# Mutations at the interface of a nanobody with a Terriglobia plasmid stabilization protein

An arginine on one helix of the target, a plasmid stabilization system protein from Terriglobia, met both the backbone and an acidic side chain of the starting nanobody's CDR3 loop. Around it lay a largely helical surface of mixed hydrophobic and charged residues. Nothing here was measured: every structure and outcome was predicted.

Target sequence, possibly a single domain: MKIEFLPRAEGDIIRQFRYYLVEQEAPMTAMRFREAVIESVKHLQPHPPIGSLFPGSIPGLRSWPVKGFEMIRIYYFEAPGCLRVVRVLHGKREVRRILKWEE

Starting nanobody: QVQLVESGGGLVQAGGSLRLSCAASGFTVRRYIMAWYRQAPGKEREWVAAIVPEGGETKYADSVKGRFTISRDNAKNTVYLQMNSLKPEDTAVYYCYVVTIHDYWGQGTQVTVSA

Predicted starting complex, target first:
């Protein structure tokens, strides 16, 4: 099964990396965050349904916390032969606004 | 296809200078966080410097602040590391790195600083 990060998900990761590197002046934290995202997605790869179902406009969308950065969640769905990461977002209110959460 | 090719390493006496280059292809260096890492024999790879996209703000490891300068030339799609006041402790293989979801590393260039 392939892992695919959609462009907005890649942008989310880089934006958070920049925050640690520049705003917090924490380059080791920045590197650890990027590694944690990759490791968390690899953890999902053999068993995609372990993430919590996130109701919204994208059918089958699930979420999973980034290990060591649990306020940040990976939003993903399974496509044929592929795990697609849609977003990597901090905080529930941002998620509802951005992913147009229903109900 | 992403490629990173480092050059400019060599043997230099302590107190000397070198300029490393990292020619990139397959992506635009302006759009990504670019970094230099180094690895001395028997040690783990350590971060040296980074330059952020667009505005080009730079960050450095404490061990190199004031001596090393990371820069980029967007027209040549190339990142540089200017290394001044070199010390024997700076001896390492230097690697260019682009911060993405993939691990893209250059093959490295050897820097050797003799006492």

Numbering is sequential along each chain and follows no antibody scheme. The arginine was target Arg34. Nearby, binder Ile33 covered target Phe17 and Arg18, while framework residues Tyr37 and Trp47 lay against target Met31, Leu21 and Pro27. All mutations were in the binder. Each design was built on and compared with the reference, the best design so far, initially the starting nanobody.

## Pro53Phe/Asp103His

Pro53 in CDR2 grazed target Arg18, and Asp103 in CDR3 formed a salt bridge with target Arg34. Modelling the pair suggested poorer binding. No reliable pose emerged, so although losing the acid may have mattered, neither mutation could be singled out.

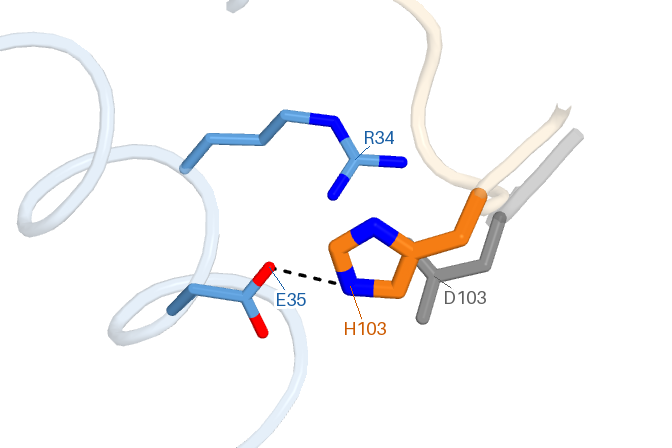
Asp103His beside target Arg34 and Glu35, with the old side chain gray, the new one orange and target residues blue. Throughout, dashed lines are the polar contacts of just the one model drawn; the discussion ignores those that don't recur across predictions.

## Pro53Glu/Asp103Ile

The same proline near target Arg18 and aspartate at Arg34 became glutamate and isoleucine. For this variant, predicted affinity stayed level with the reference. Glu53 formed a salt bridge with Arg18, while Ile103 merely rested against Arg34. One ion pair may have compensated for the other.

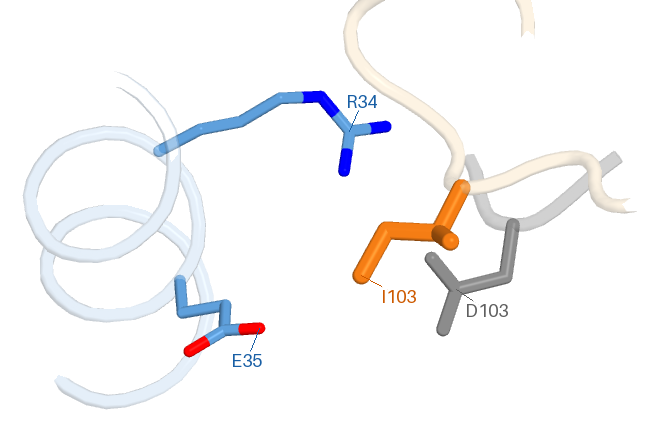
Asp103Ile with target Arg34 and Glu35.

## Lys59Tyr

Lys59 in CDR2 touched target Val22 and paired with Glu25. In my reading of the prediction, tyrosine made no difference to binding. The ring lay on target Leu21 and Val22, and neighbouring framework contacts shifted. Hydrophobic packing perhaps offset the lost salt bridge.

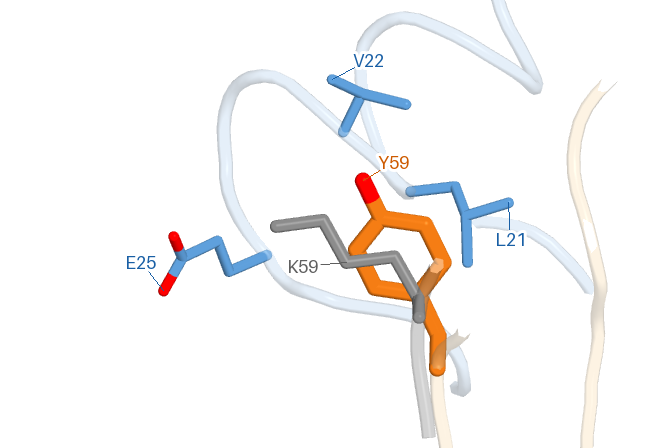
Lys59Tyr with target Leu21, Val22 and Glu25.

## Tyr97Leu

Tyr97, at the base of CDR3, rested on target Met31. Modelling leucine there suggested unchanged binding. Leu97 kept that contact, implying that it needed no aromatic ring. Binder Ile101 gained target Ile13 but lost a backbone hydrogen bond to Arg34.

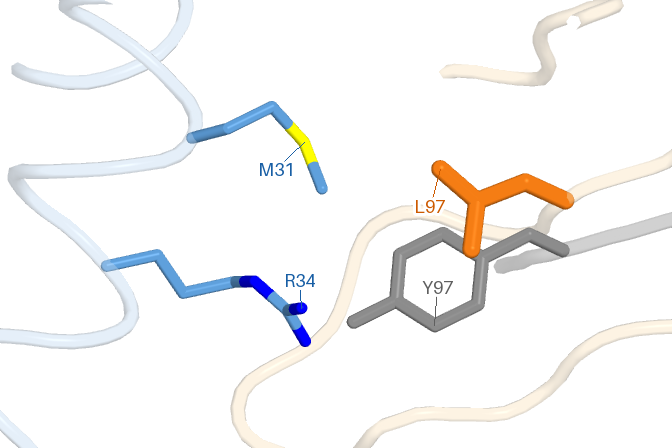
Tyr97Leu with target Met31 and Arg34.

## Tyr97His

The same tyrosine on target Met31 was replaced by a smaller, more polar ring. Predicted affinity again held level. His97 left Met31 and only brushed target Arg34, while binder Trp47 took up contact with the methionine. Position 97 apparently contributed little that its neighbours could not supply.

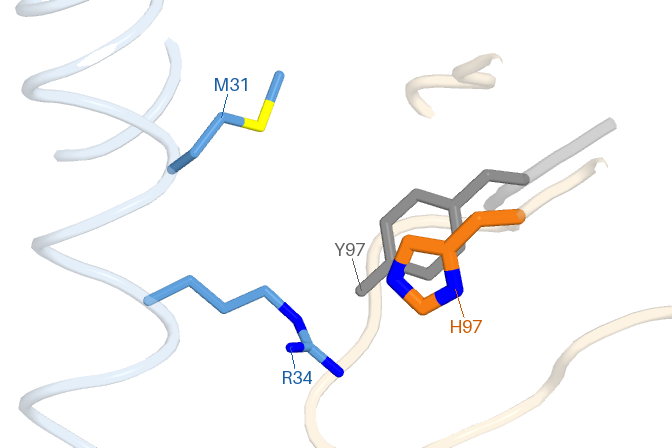
Tyr97His with target Met31 and Arg34.

## Val99Ile

Val99 in CDR3 sat against target Phe17. As I read the model, isoleucine was neutral for binding. It touched the same ring and nothing new, so its extra carbon seemed to fit without filling any useful space.

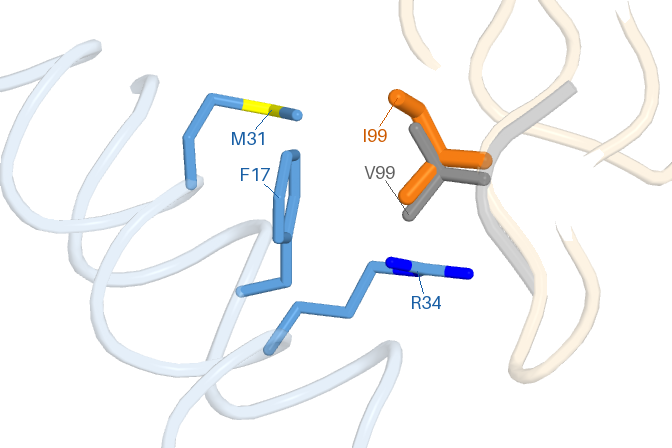
Val99Ile with target Phe17, Met31 and Arg34.

## Pro53Tyr

Pro53, with its marginal contact to target Arg18, was now mutated alone. Modelling suggested better binding, and this design became the reference. Tyr53 lay across target Ile14 and Arg18, although binder Ala50 lost target Leu21 and binder Tyr97 lost Met31. A broad ring can cover both an aliphatic side chain and the stem of an arginine, which probably explained the gain. The similar phenylalanine had been tried only alongside Asp103His, so the value of the hydroxyl remained unknown.

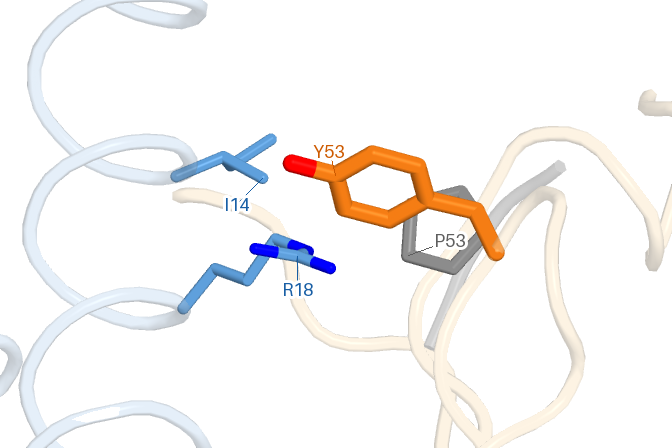
Pro53Tyr with target Ile14 and Arg18.

## Ile101Leu

In the new reference, Ile101 of CDR3 contacted target Phe5, on a strand, and Glu10, on a helix. For the leucine variant, predicted affinity fell. Leu101 kept both partners and added target Ile13 and a backbone hydrogen bond to Arg34. The contacts therefore did not explain the loss, though branching at the β-carbon may have suited the loop better.

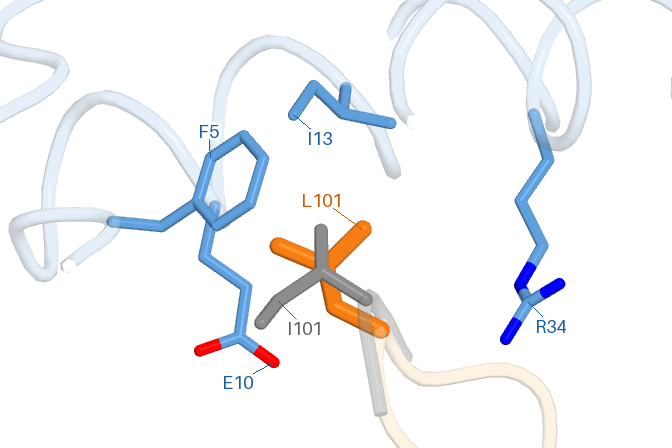
Ile101Leu with target Phe5, Glu10, Ile13 and Arg34.

## Val52Ile/His102Gln

Val52 in CDR2 touched target Arg18 and Val22, and the backbone of His102 in CDR3 hydrogen-bonded to Arg34. I read the pair as a predicted loss for binding. Both new residues reproduced the old contacts, leaving the cause, and the mutation responsible, unclear.

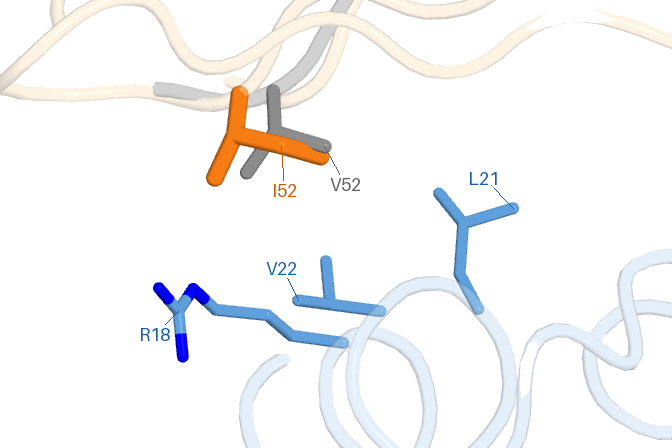
Val52Ile with target Arg18, Leu21 and Val22.

## Ile101Thr

Ile101, against target Phe5 and Glu10, was exchanged for a smaller, polar residue. Modelling suggested better binding, and the threonine was carried forward. Thr101 retained both contacts and hydrogen-bonded to Glu10 through side chain and backbone. Binder Tyr32 and Ile33 also reached target Ile14, and binder Glu57 reached Val22. Threonine probably suited this mixed site because it kept a β-branch and a methyl group while offering the carboxylate a hydroxyl.

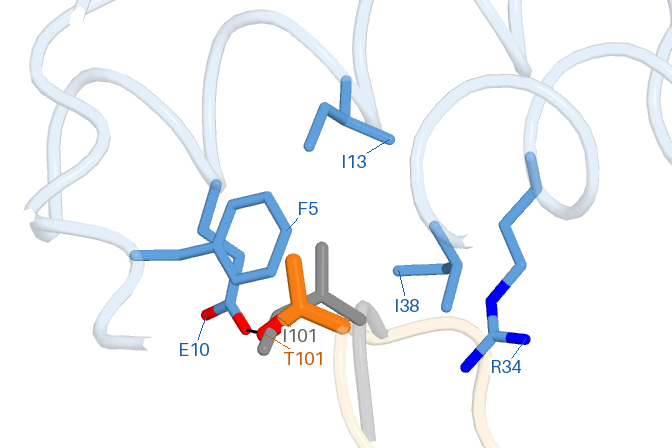
Ile101Thr with target Phe5, Glu10, Ile13, Arg34 and Ile38.

## Tyr32His/Thr100Tyr

Tyr32 in CDR1 lay on target Ile14, and Thr100 in CDR3 made a backbone hydrogen bond to Arg34. Predicted affinity for this variant fell steeply. No dependable pose was obtained. Poorer cover of Ile14 or crowding by a ring at position 100 were both plausible, but could not be separated.

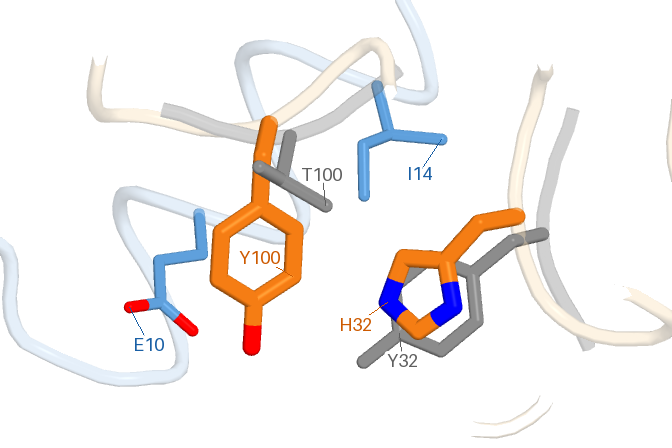
Tyr32His/Thr100Tyr with target Glu10 and Ile14.

## Arg31Lys

Arg31 in CDR1 had no persistent contact with the target. To my eye, lysine left predicted binding where it was. It too made no lasting contact and conserved the charge, which probably explained the result. Some hydrogen bonds shifted elsewhere, including a new one from binder Tyr32 to target Glu10.

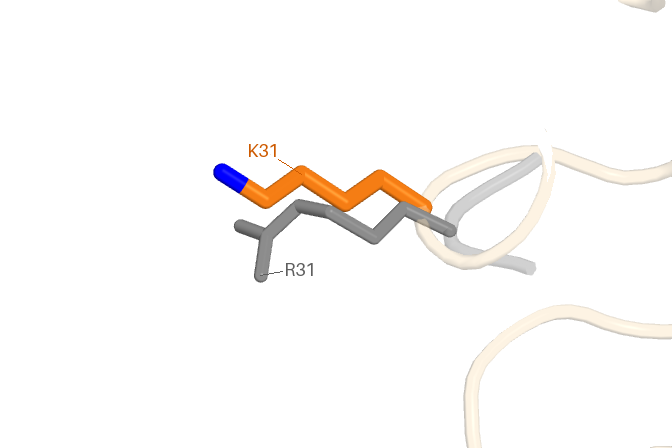
Arg31Lys, with no target residue close enough to be drawn.

## Tyr53Asp/Thr101Ile

Tyr53 covered target Ile14 and Arg18, while Thr101 touched Phe5 and hydrogen-bonded to Glu10. Modelling the pair suggested poorer binding. Asp53 formed a salt bridge with Arg18, but binder positions 32, 33 and 53 all lost Ile14, and Ile101 made no hydrogen bond to Glu10. The new ion pair seemingly could not repay these combined losses.

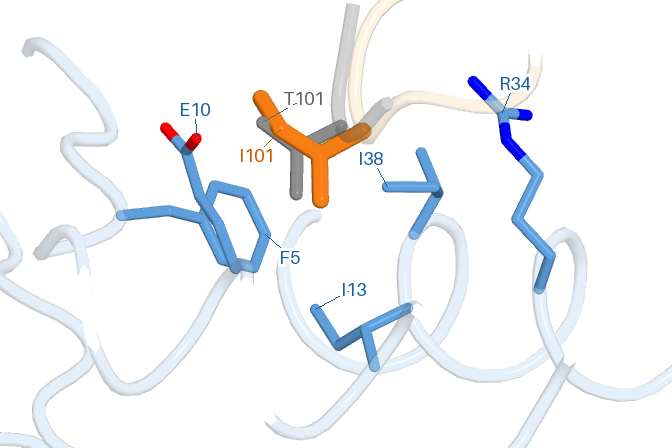
Thr101Ile with target Phe5, Glu10, Ile13, Arg34 and Ile38.

## Asp103Glu

Asp103, paired with target Arg34, was lengthened by one methylene. For this variant, predicted affinity dropped. The salt bridge survived, so the contacts gave no explanation. A longer, more flexible acid may have paid more to adopt the same interaction.

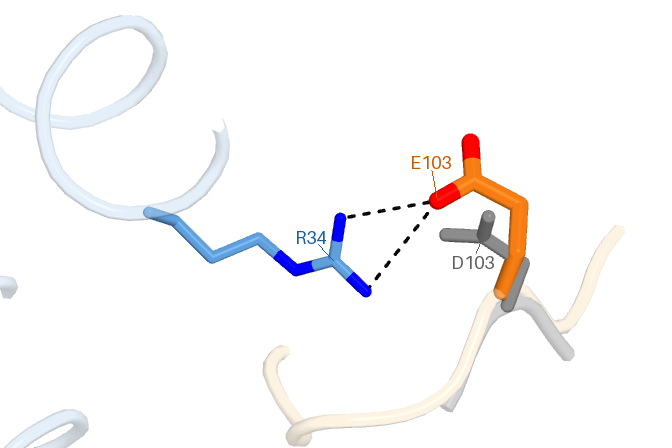
Asp103Glu with target Arg34.

## Glu54Gly/Thr100Ser

Glu54 in CDR2 had no stable partner on the target, and Thr100 bonded to target Arg34 through its backbone. I took the pair to be a predicted gain for binding, and it became the reference. Gly54 remained out of contact and Ser100 kept the backbone bond. Binder Tyr32 gained a hydrogen bond to target Glu10, while binder Tyr97 lost one to Arg34. That exchange had also accompanied the neutral Arg31Lys, so it was a weak explanation. Smaller residues perhaps let the loops settle, but neither mutation was tested alone.

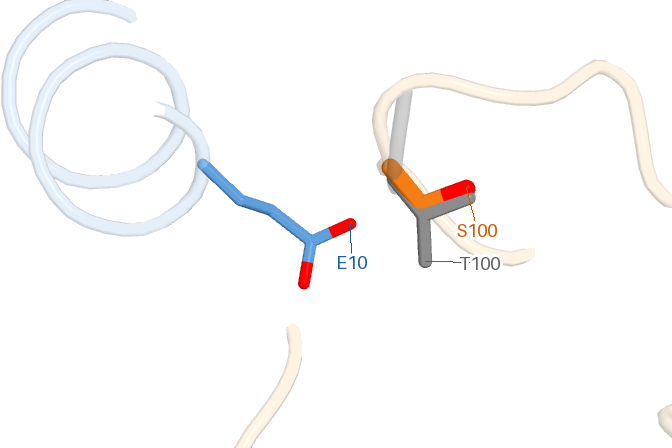
Thr100Ser with target Glu10.

## Thr101Leu

Thr101 still touched target Phe5 and held Glu10 by hydrogen bonds. Modelling leucine in its place suggested far poorer binding. Leu101 contacted Phe5, Glu10 and Ile13, but neither it nor binder Tyr32 hydrogen-bonded to Glu10, and binder Trp47 lost target Met31. A greasy side chain probably deprived the glutamate of its polar partners.

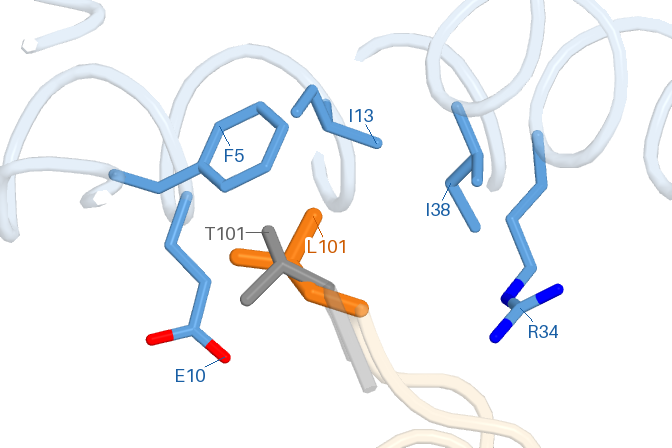
Thr101Leu with target Phe5, Glu10, Ile13, Arg34 and Ile38.

## Tyr32Asp

Tyr32 lay against target Glu10 and Ile14 and hydrogen-bonded to the former. For the aspartate variant, predicted affinity fell sharply. No trustworthy pose remained. The mutation probably uncovered Ile14 while setting a negative charge near Glu10.

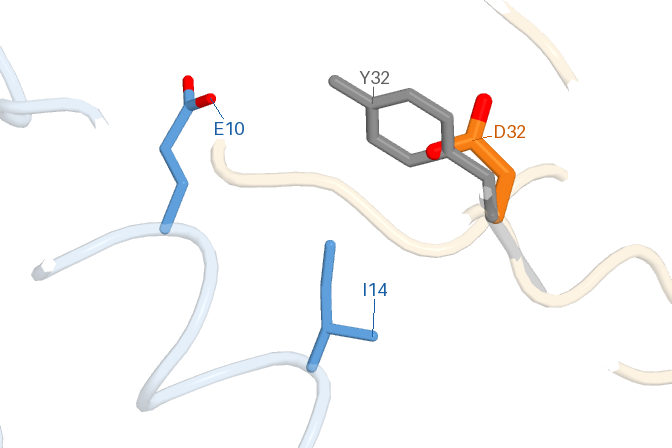
Tyr32Asp with target Glu10 and Ile14.

## Thr101Ile

Thr101, on target Phe5 and bonded to Glu10, was reverted on its own to isoleucine. I read this as a predicted loss for binding, though smaller than with leucine. Ile101 kept the packing and bonded to target Arg34 through its backbone, but positions 32 and 101 both lost their hydrogen bonds to Glu10. The order of threonine, isoleucine, then leucine was consistent with benefits from both the hydroxyl and the β-branch.

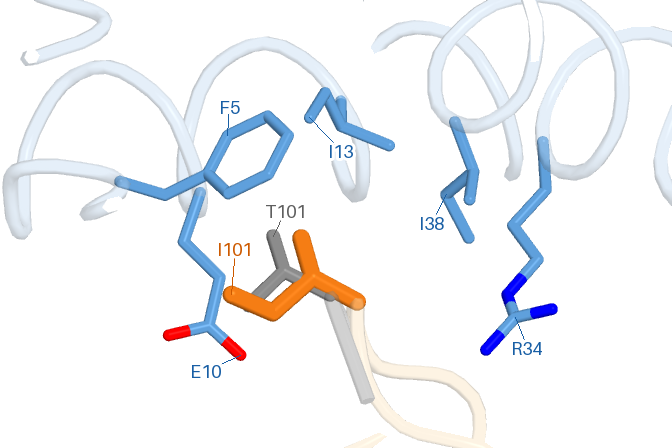
Thr101Ile with target Phe5, Glu10, Ile13, Arg34 and Ile38.

## The final design and the preferences of the target

The best design carried Pro53Tyr/Glu54Gly/Thr100Ser/Ile101Thr. It was predicted to bind far better than the starting nanobody, with a confidently modelled interface.

Final nanobody: QVQLVESGGGLVQAGGSLRLSCAASGFTVRRYIMAWYRQAPGKEREWVAAIVYGGGETKYADSVKGRFTISRDNAKNTVYLQMNSLKPEDTAVYYCYVVSTHDYWGQGTQVTVSA

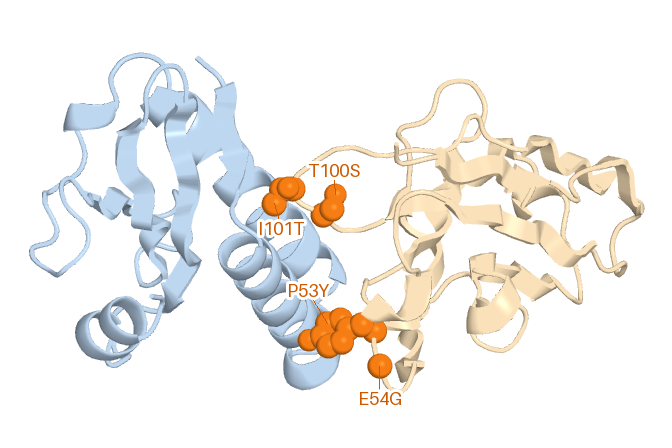
The final complex, with the target pale blue, the binder pale orange and side chains that differ from the start as orange spheres.

The predictions favored a binder that gave target Glu10 hydrogen-bonding partners and covered Ile14. This meant a small, branched, hydroxyl-bearing residue at binder position 101 and tyrosines at 32 and 53, the latter also lying on target Arg18. Target Arg34 was held by the backbone of binder residues 100 and 102 and by Asp103, where the shorter acid was preferred. Small residues at 54 and 100 were favored as a pair.

Binder Ile33 and Val99 covered target Phe17, and binder Tyr37 and Trp47 covered Met31, while positions 31, 59, 97 and 99 tolerated the substitutions tried. The predictions argued against leucine or isoleucine at 101, an acid at 32 and glutamate at 103. Bulk at 100 was also suspect, though it was tried only with a second mutation.